User: The target is a YCII-related domain-containing protein from leotiomyceta.

Target sequence: MSTEKSTTQNYEWIIHLPIHVANPVPKEKAIEHRKRCNQEVDFWLCEGLVLEEPAASVPGARIKRSHMIVSAPSKEAVFARLRDDIFYPSQWDVDNAEIEPFISVSRKPLGDSTQK

Starting antibody Fv, with heavy (HC) and light (LC) chains each numbered sequentially: VH: EVKLHQSGAELVNPGASVKISCKAPGYSKNDIQIEWVKQRPGHGLEWIGEIYGDFGYANYNEKFKDKATFTADTSSNTAYMQLSSLTSDDSAVYYCAKYKEFYWGQGTTVTVSS VL: DIELTQSPSSMYASLGERVTITCKASQDVTYYLNWFQQKPGKSPKTLIYHRSKLADGVPSRFSGSGSGQDYSLIISSLEFEDMGIYYCLQDGLDGWTFGGGTKLELK

Computed backbone of the complex, before any changes:
Amino acid sequence: MSTEKSTTQNYEWIIHLPIHVANPVPKEKAIEHRKRCNQEVDFWLCEGLVLEEPAASVPGARIKRSHMIVSAPSKEAVFARLRDDIFYPSQWDVDNAEIEPFISVSRKPLGDSTQK
Amino acid sequence: EVKLHQSGAELVNPGASVKISCKAPGYSKNDIQIEWVKQRPGHGLEWIGEIYGDFGYANYNEKFKDKATFTADTSSNTAYMQLSSLTSDDSAVYYCAKYKEFYWGQGTTVTVSS
Amino acid sequence: DIELTQSPSSMYASLGERVTITCKASQDVTYYLNWFQQKPGKSPKTLIYHRSKLADGVPSRFSGSGSGQDYSLIISSLEFEDMGIYYCLQDGLDGWTFGGGTKLELK
């Protein structure tokens, strides 16, 4: 058995991220953000939008702030990624983000159904 | 294994329109990012564009921006591509693919009569 | 626009043979390169995503490698079911582009 544990230890972090509501996300930035995040499969555990009012879908919804759960070795690593995003600084108010250590007890997608 | 189900083959007249559906299984109604691809013998594969159901945005290959229109119904996890002003050059097999999982549909053959 | 050039365009190989198919991008890709297989009359099947990650249910004889502009798909020991056409695909910000394909036939 190897005596060395050289793997980077990651923790879950829950993020409440204010946005600059006066600066709506341009289409091109939204696409770039999504494509980059899709390639960061080990970092993004949940990415969502907090709404002013319930809505069935994102088009036409009024966005209040962003919310995420991520996997990273430290809070500093989380801040670094947020500041490296195309949404920073124009759309994401990272300096006022709340980032806290988190443990996911249970997660289930909306609309769980038997597909039989 | 096919994880996306597309609507059936179409035989249409020149100048008409056709609407192809692509239904994805899934738990999340906002988890629908669908890519559309055209395949003709001898012409390889061509990316038509994509729709981001969670944003409500479509992104088109410039070549197809006046040919294709994407919509989505997130309540049914179904994406649609409408092809307009059909000509013989539009005769092809059209595939949808779900980007993040890289699943492909079974294809929809569109035949535009001469 | 990113162009992908596959080599060879077609090849014959024997069962058990090691097969290598290459894909050259016209510039450094900042996005992962993917590989898929298409058998006659069938829809495409993804083999490799993010340059070297094996898709679920794909046999371990398939592997991907490369960096920058040069990428390879490797079949370590060819099986009969591996006949078909192989494509590389880049999924960049300006949309997808595809290689021209490599037809793999039994010798």
């Amino acid at each position: 058995m190897s005596t060395e544990k050289s793997t980077t230890q990651n923790y879950e972090w829950i993020i409440h991220l204010p946005i600059h509501v006066a600066n709506p996300v341009p289409k091109e930035k939204a696409i770039e953000h999504r494509k980059r995040c899709n390639q960061e499969v080990d970092f993004w555990l949940c990415e969502g939008l907090v709404l002013e009012e319930p809505a069935a879908s994102v088009p036409g919804a009024r966005i209040k702030r962003s919310h995420m759960i991520v996997s990273a070795p430290s809070k500093e690593a989380v801040f670094a990624r947020l500041r490296d995003d195309i949404f920073y600084p124009s759309q994401w108010d990272v300096d006022n983000a709340e980032i806290e250590p988190f443990i996911s007890v249970s997660r289930k997608p909306l609309g769980d159904s038997t597909q039989k | 294994e096919v994880k996306l189900h597309q609507s059936g083959a179409e035989l249409v007249n020149p100048g008409a329109s056709v609407k192809i559906s692509c239904k994805a299984p899934g738990y999340s109604k906002n988890d629908i990012q669908i890519e559309w691809v055209k395949q003709r013998p001898g012409h390889g594969l061509e990316w038509i564009g994509e729709i981001y159901g969670d944003f409500g945005y479509a992104n088109y290959n410039e070549k197809f921006k006046d040919k294709a229109t994407f919509t989505a119904d997130t309540s049914s996890n179904t994406a649609y591509m409408q092809l307009s002003s059909l000509t013989s050059d539009d005769s092809a097999v059209y595939y949808c693919a779900k980007y993040k999982e890289f699943y492909w549909g079974q294809g929809t053959t569109v035949t535009v009569s001469s | 626009d990113i162009e992908l050039t596959q080599s060879p365009s077609s090849m014959y190989a024997s069962l058990g043979e090691r097969v290598t198919i290459t894909c050259k991008a016209s510039q450094d890709v900042t996005y992962y390169l993917n590989w898929f297989q298409q058998k006659p009359g069938k829809s495409p099947k993804t083999l490799i995503y993010h340059r070297s990650k094996l898709a679920d249910g794909v046999p371990s004889r398939f592997s991907g490698s490369g960096s920058g502009q040069d990428y390879s798909l490797i079949i370590s020991s060819l099986e009969f079911e591996d006949m078909g056409i192989y494509y590389c695909l880049q999924d960049g910000l300006d949309g997808w582009t595809f290689g021209g394909g490599t037809k793999l036939e039994l010798k």

Advisor: All structures and effects on binding here are computed estimates, untested by experiment.

User: How does HC Y27F + LC G95R alter recognition of the target?

Advisor: Predicted recognition worsens, so the starting design remains the template. HC Tyr27 in CDR-H1 only grazes target Leu110 to Asp112, and LC Gly95 in CDR-L3 grazes target Lys35. The new design has no reliable pose, leaving the cause uncertain, though an arginine might repel that lysine.

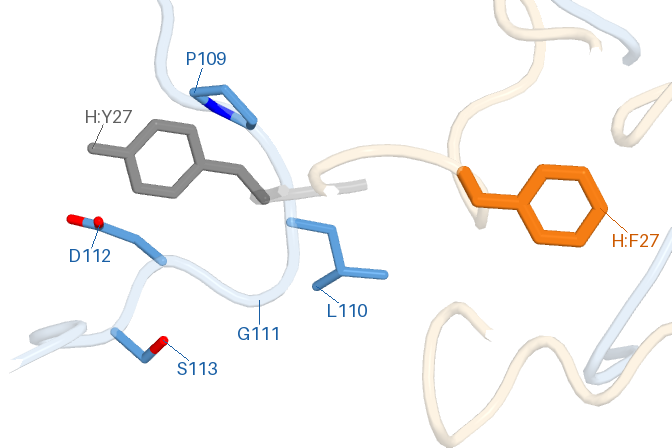
HC Y27F laid onto the earlier pose near target Pro109 to Ser113, with the old side chain gray, the new orange and the target blue. In every panel, a dashed line is a polar contact in that particular model; the text counts only contacts that most of the models share.

User: I only have budget for designs that improve binding. Does HC Y52W + G56D + Y99N qualify?

Advisor: It qualifies: predicted binding rises, and this becomes the template. In CDR-H2, HC Trp52 keeps tyrosine's contacts with target Ile31 and Arg34 and adds Lys35, plausibly because its larger ring covers more of the helix. HC Asp56 brushes target Lys27 instead of Pro59, while HC Asn99 in CDR-H3 loosens the contact with target Asn38. The pose also shifts, so no single replacement can take the credit.

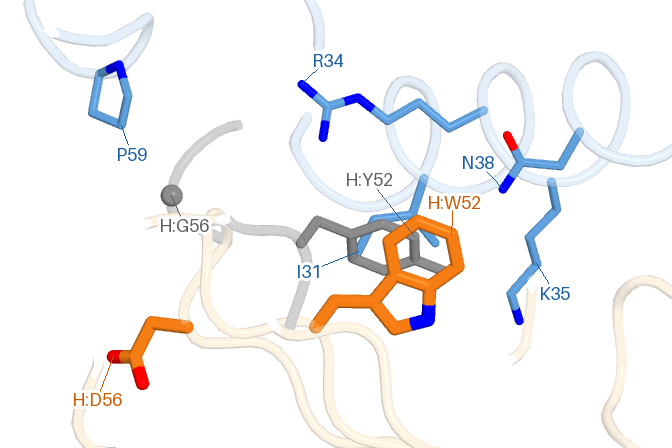
HC Y52W + G56D beside target Ile31, Arg34, Lys35, Asn38 and Pro59.

User: My colleague thinks HC N99I + K100L + LC G92E binds more poorly than the template. Is that true?

Advisor: Yes, weaker binding is predicted. In CDR-H3, HC Ile99 loses a faint contact with target Asn38, while HC Leu100 keeps lysine's contact there and adds Gln39. LC Glu92 in CDR-L3 gains a backbone hydrogen bond to target Lys35. These contacts don't explain the decline, though greasy side chains may suit this polar patch poorly.

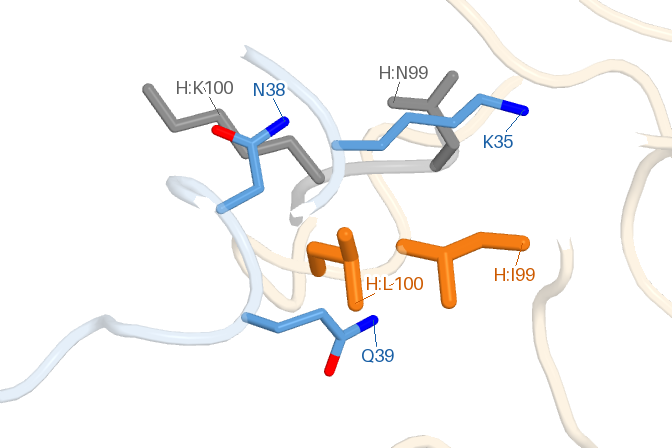
HC N99I + K100L near target Lys35, Asn38 and Gln39.

User: Explain whether HC E50D + Y57D + N59Y gains or loses affinity.

Advisor: It is predicted to lose affinity, and its pose is uncertain. In the template's CDR-H2, HC Glu50 forms a salt bridge with target Lys35, HC Tyr57 rests on target Ile31, and HC Asn59 has no stable contact. Aspartate may be too short for the bridge and too polar for the isoleucine.

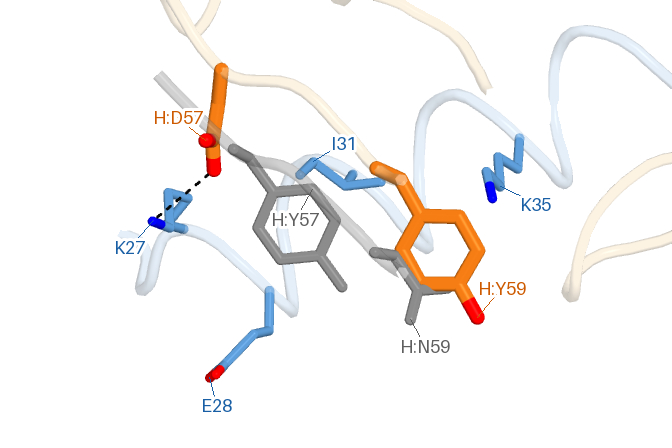
HC Y57D + N59Y near target Lys27, Glu28, Ile31 and Lys35.

User: What does HC F55Y + LC D91G do to recognition?

Advisor: Predicted recognition improves, making this the template. HC Tyr55 in CDR-H2 keeps phenylalanine's contacts with target Ala30 and Ile31 and adds Arg34 and Val58. LC Gly91 in CDR-L3 grazes target Lys35, where aspartate grazed Gln39. The pose shifts, HC Asn99 hydrogen-bonds to target Asn38, and HC Phe102 meets target Gln39. Either the added hydroxyl or the removed acid could be responsible.

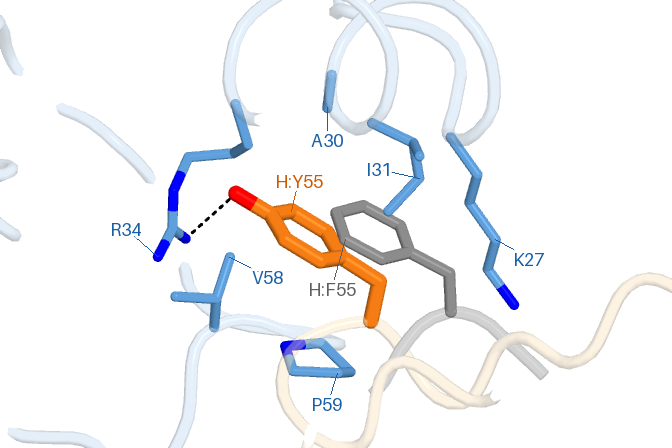
HC F55Y among target Lys27, Ala30, Ile31, Arg34, Val58 and Pro59.

User: Does LC Y31H + N34D earn a place in my budget?

Advisor: It doesn't; predicted binding falls. In CDR-L1, LC Tyr31 lies against target Arg36 and hydrogen-bonds to Asp84, while LC Asn34 hydrogen-bonds to target Gln39. The pose shifts, and neither replacement holds a contact. Histidine may lack the reach, and aspartate cannot donate a hydrogen bond as asparagine does.

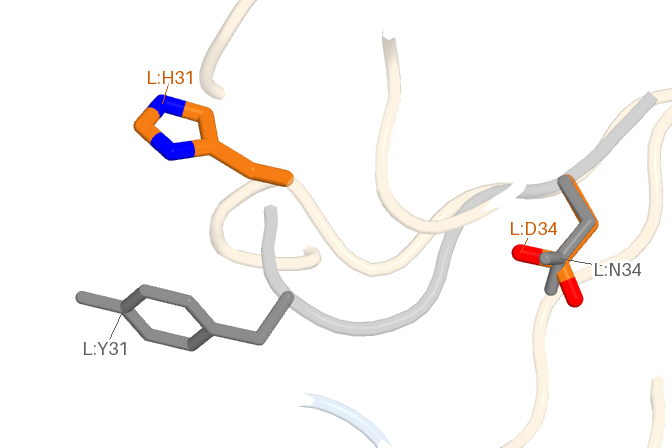
LC Y31H + N34D with the old binder laid onto the new pose and no target residue close enough to draw.

User: Is my colleague right that HC K100T weakens binding?

Advisor: Yes, according to the prediction. Lysine and threonine at this CDR-H3 position both touch target Asn38, so the contacts leave the loss unexplained. Lysine's length or charge may matter.

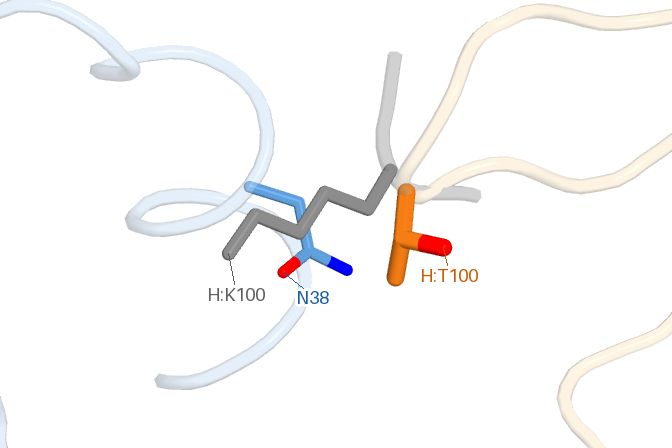
HC K100T beside target Asn38.

User: Does HC N30T + K100T + LC Y31S gain or lose affinity?

Advisor: It loses predicted affinity. HC Thr30 in CDR-H1 gives up a marginal contact with target Ala56, HC Thr100 only skims target Asn38, and the small LC Ser31 reaches neither target Arg36 nor Asp84. HC K100T is unfavorable alone, so the other replacements need not be to blame.

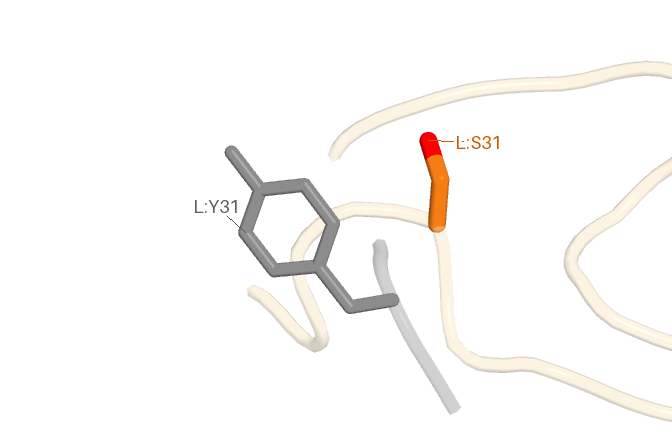
LC Y31S with the old binder laid onto the new pose and no target residue close enough to draw.

User: How does HC D56L + F102N + LC N34L affect recognition?

Advisor: Modeled recognition worsens. HC Leu56 trades a backbone hydrogen bond to target Lys27 for contact with Pro59. HC Asn102 in CDR-H3 and LC Leu34 both lose target Gln39. Removing a ring and a hydrogen-bonding partner from around that glutamine may be the cost.

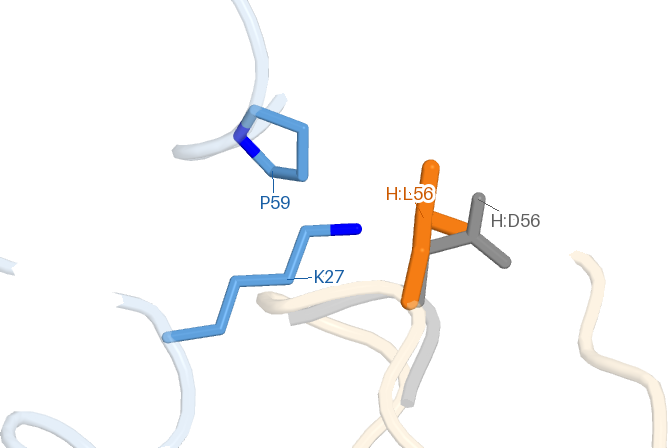
HC D56L near target Lys27 and Pro59.

User: Is HC Y27K + E50W + D56E worth funding?

Advisor: No, predicted binding drops sharply, and no dependable pose emerges. The template's HC Tyr27 only brushes target Asp112, and HC Asp56 bonds to target Lys27 through backbone. I suspect HC E50W, since bulky, neutral tryptophan cannot keep the salt bridge to target Lys35, but it isn't tested alone.

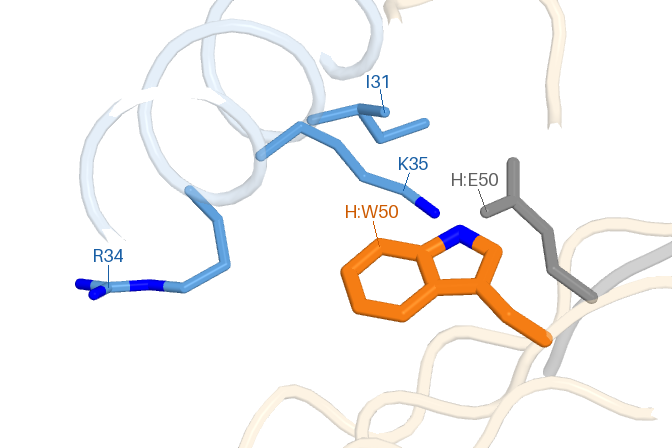
HC E50W near target Ile31, Arg34 and Lys35.

User: My colleague expects poorer binding from HC W52Q. Do you agree?

Advisor: Yes, predicted binding is far weaker. HC Trp52 spans target Ile31, Arg34 and Lys35, whereas glutamine keeps only Ile31. Hydrogen bonds to target Lys27 and Asp84 also disappear. This lone replacement suggests that a broad ring is needed against the isoleucine and the long stems of the two basic residues.

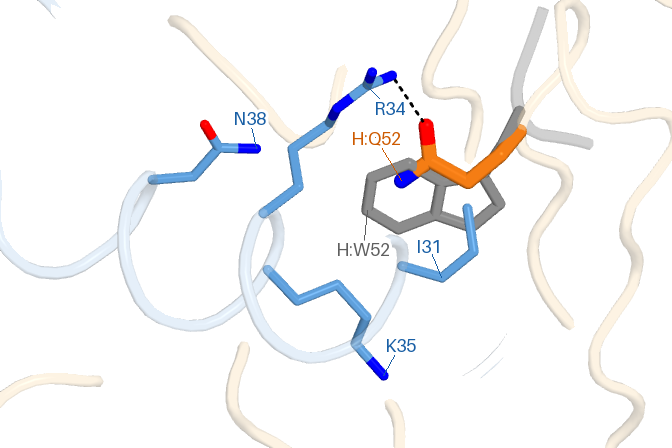
HC W52Q beside target Ile31, Arg34, Lys35 and Asn38.

User: Explain whether HC Y55F + LC N34T + H50Q gains or loses affinity.

Advisor: Neither; predicted affinity is about the same, and the template stays. HC Phe55 loses target Val58 but gains Lys27. LC Thr34 gives up the hydrogen bond to target Gln39, while LC Gln50 in CDR-L2 still bonds to that residue and adds target Glu40. Gains may offset losses, and the hydroxyl of HC Tyr55 looks dispensable in this combination.

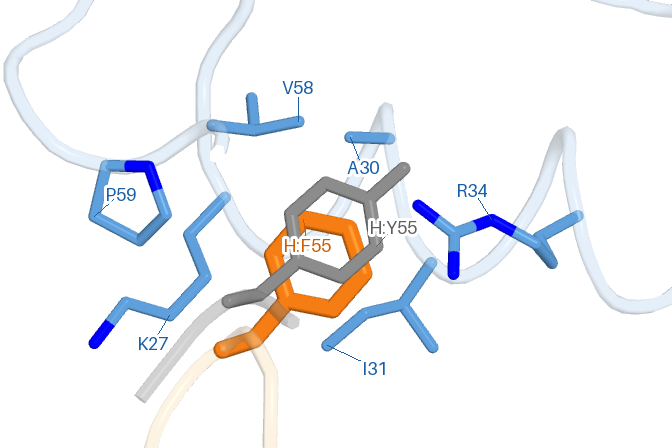
HC Y55F among target Lys27, Ala30, Ile31, Arg34, Val58 and Pro59.

User: How does HC D56N alter recognition?

Advisor: Predicted recognition is essentially unchanged, so aspartate stays. HC Asn56 touches target Pro59 in place of the backbone hydrogen bond to Lys27. Negative charge appears unnecessary here.

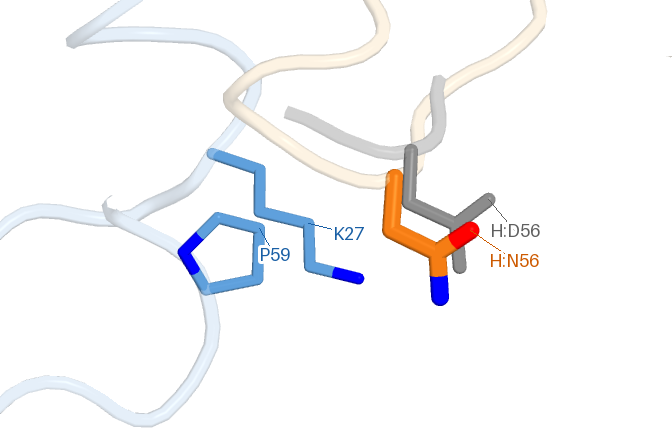
HC D56N near target Lys27 and Pro59.

User: Does HC Y55M + N99D qualify for my budget?

Advisor: It doesn't; predicted binding is flat. HC Met55 still covers target Ile31 and Arg34 and gains a backbone hydrogen bond to Lys27, but loses Ala30 and Val58. HC Asp99 keeps the bond to target Asn38 and adds a salt bridge to Lys35, which may compensate for the smaller packing surface.

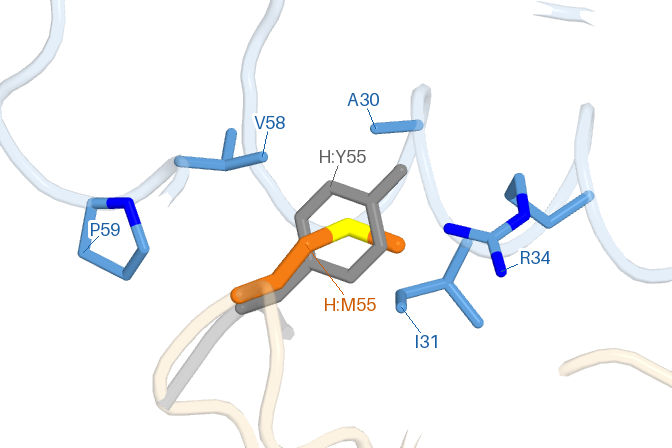
HC Y55M near target Ala30, Ile31, Arg34, Val58 and Pro59.

User: Does HC Y27L + LC Y31V + Y49D bind more poorly, as my colleague suspects?

Advisor: Yes, in the prediction. LC Val31 loses target Arg36 and Asp84 and just brushes Gln39. HC Leu27 and the framework residue LC Asp49 lose faint contacts with target Asp112 and Gln39, respectively. Shedding three rings may cost packing, and a new acid may be unwelcome near target Glu40 and Asp42.

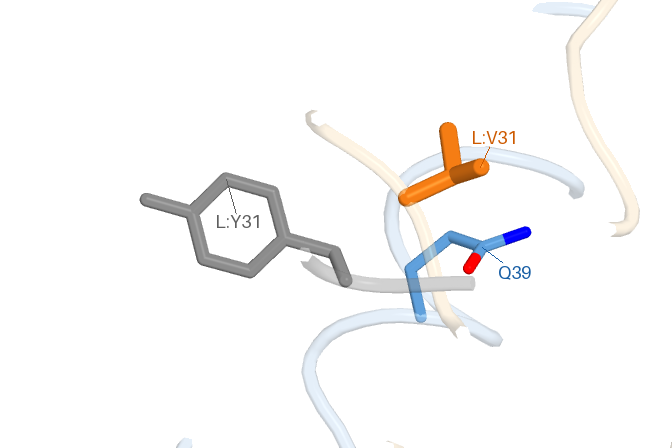
LC Y31V near target Gln39, with the old binder laid onto the new pose.

User: Does LC G92A gain or lose affinity?

Advisor: It gains predicted affinity and becomes the template. LC Gly92 offers a backbone hydrogen bond to target Lys35, whereas alanine nestles against both Lys35 and Arg36. Its methyl probably fills a small gap and may steady CDR-L3. HC Gln33 and Phe102 gain contacts with target Asn38. LC Tyr31 loses target Arg36 and Asp84, so those contacts seem dispensable.

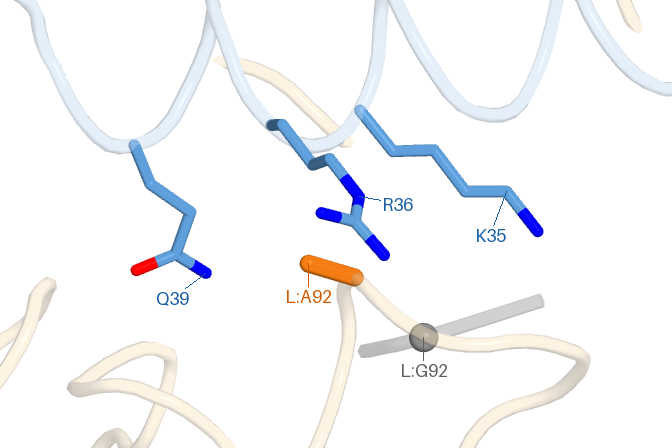
LC G92A beside target Lys35, Arg36 and Gln39.

User: What happens to recognition with LC Y32E?

Advisor: Predicted recognition becomes much worse. LC Tyr32 in CDR-L1 lies across target Arg36, Gln39 and Glu40 and hydrogen-bonds to Glu40. Glutamate keeps only Gln39, the pose shifts, and several HC contacts with target Asn38 vanish. Losing the ring and facing target Glu40 with a like charge probably both hurt.

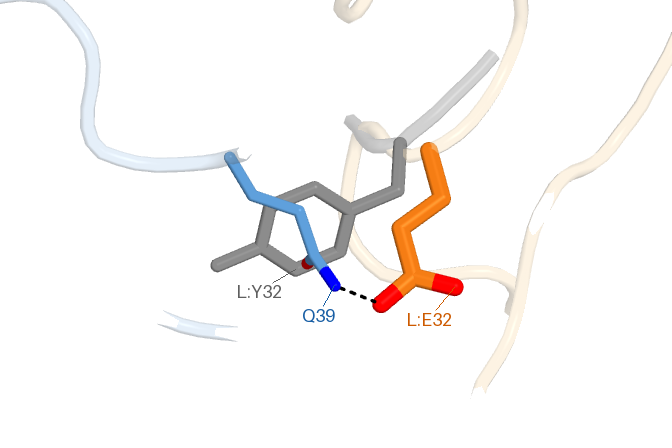
LC Y32E near target Gln39, with the old binder laid onto the new pose.

User: Should my budget cover HC I32L + K100T + LC K53T?

Advisor: No, predicted binding goes down. HC position 32 in CDR-H1 has no lasting contact either way. HC Thr100 hydrogen-bonds to target Asn38, but LC Thr53 in CDR-L2 loses lysine's salt bridge to target Asp42. That loss may matter, though HC K100T is also unfavorable alone in an earlier template.

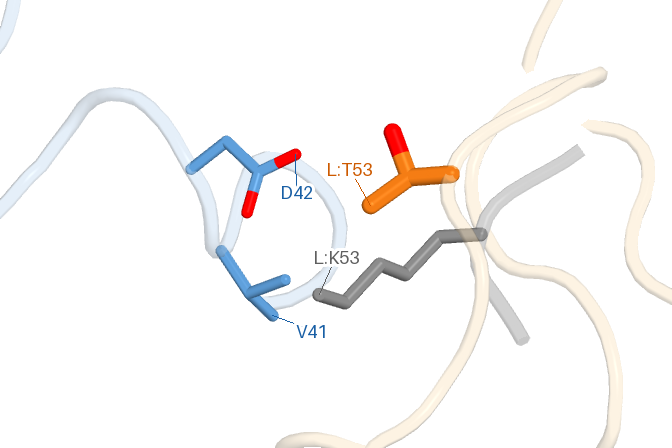
LC K53T near target Val41 and Asp42.

User: Which design is best overall?

Advisor: The one carrying HC Y52W + F55Y + G56D + Y99N and LC D91G + G92A. It is predicted to bind far better than the start, with a confidently modeled interface.

Its sequence: VH: EVKLHQSGAELVNPGASVKISCKAPGYSKNDIQIEWVKQRPGHGLEWIGEIWGDYDYANYNEKFKDKATFTADTSSNTAYMQLSSLTSDDSAVYYCAKNKEFYWGQGTTVTVSS VL: DIELTQSPSSMYASLGERVTITCKASQDVTYYLNWFQQKPGKSPKTLIYHRSKLADGVPSRFSGSGSGQDYSLIISSLEFEDMGIYYCLQGALDGWTFGGGTKLELK

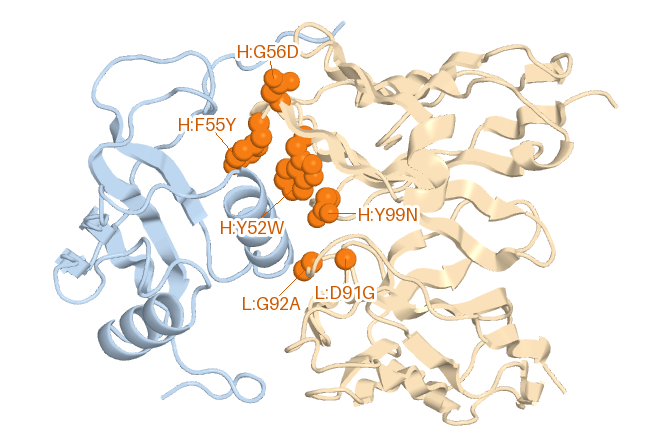
The final complex, with the target pale blue, the binder pale orange and side chains that differ from the start as orange spheres.

User: What does this target want from a binder?

Advisor: The predictions favor close packing along the target's helix from Lys27 to Gln39. Single replacements support a broad aromatic at HC 52 over target Ile31, Arg34 and Lys35, tyrosine at LC 32 over target Arg36, Gln39 and Glu40, a small methyl at LC 92, and lysine over threonine at HC 100.

Less directly, they favor the salt bridges from HC Glu50 to target Lys35 and from LC Lys53 to target Asp42, rings at HC 57 and 102, and polar partners such as HC Gln33 and Asn99 for target Asn38. HC 55 appears to accept tyrosine, phenylalanine or methionine in the combinations tried, and HC 56 takes aspartate or asparagine.

They argue against trading the central rings for polar side chains, placing an acid opposite target Glu40, or breaking the salt bridges. An added hydrogen bond alone is no assurance of better predicted binding.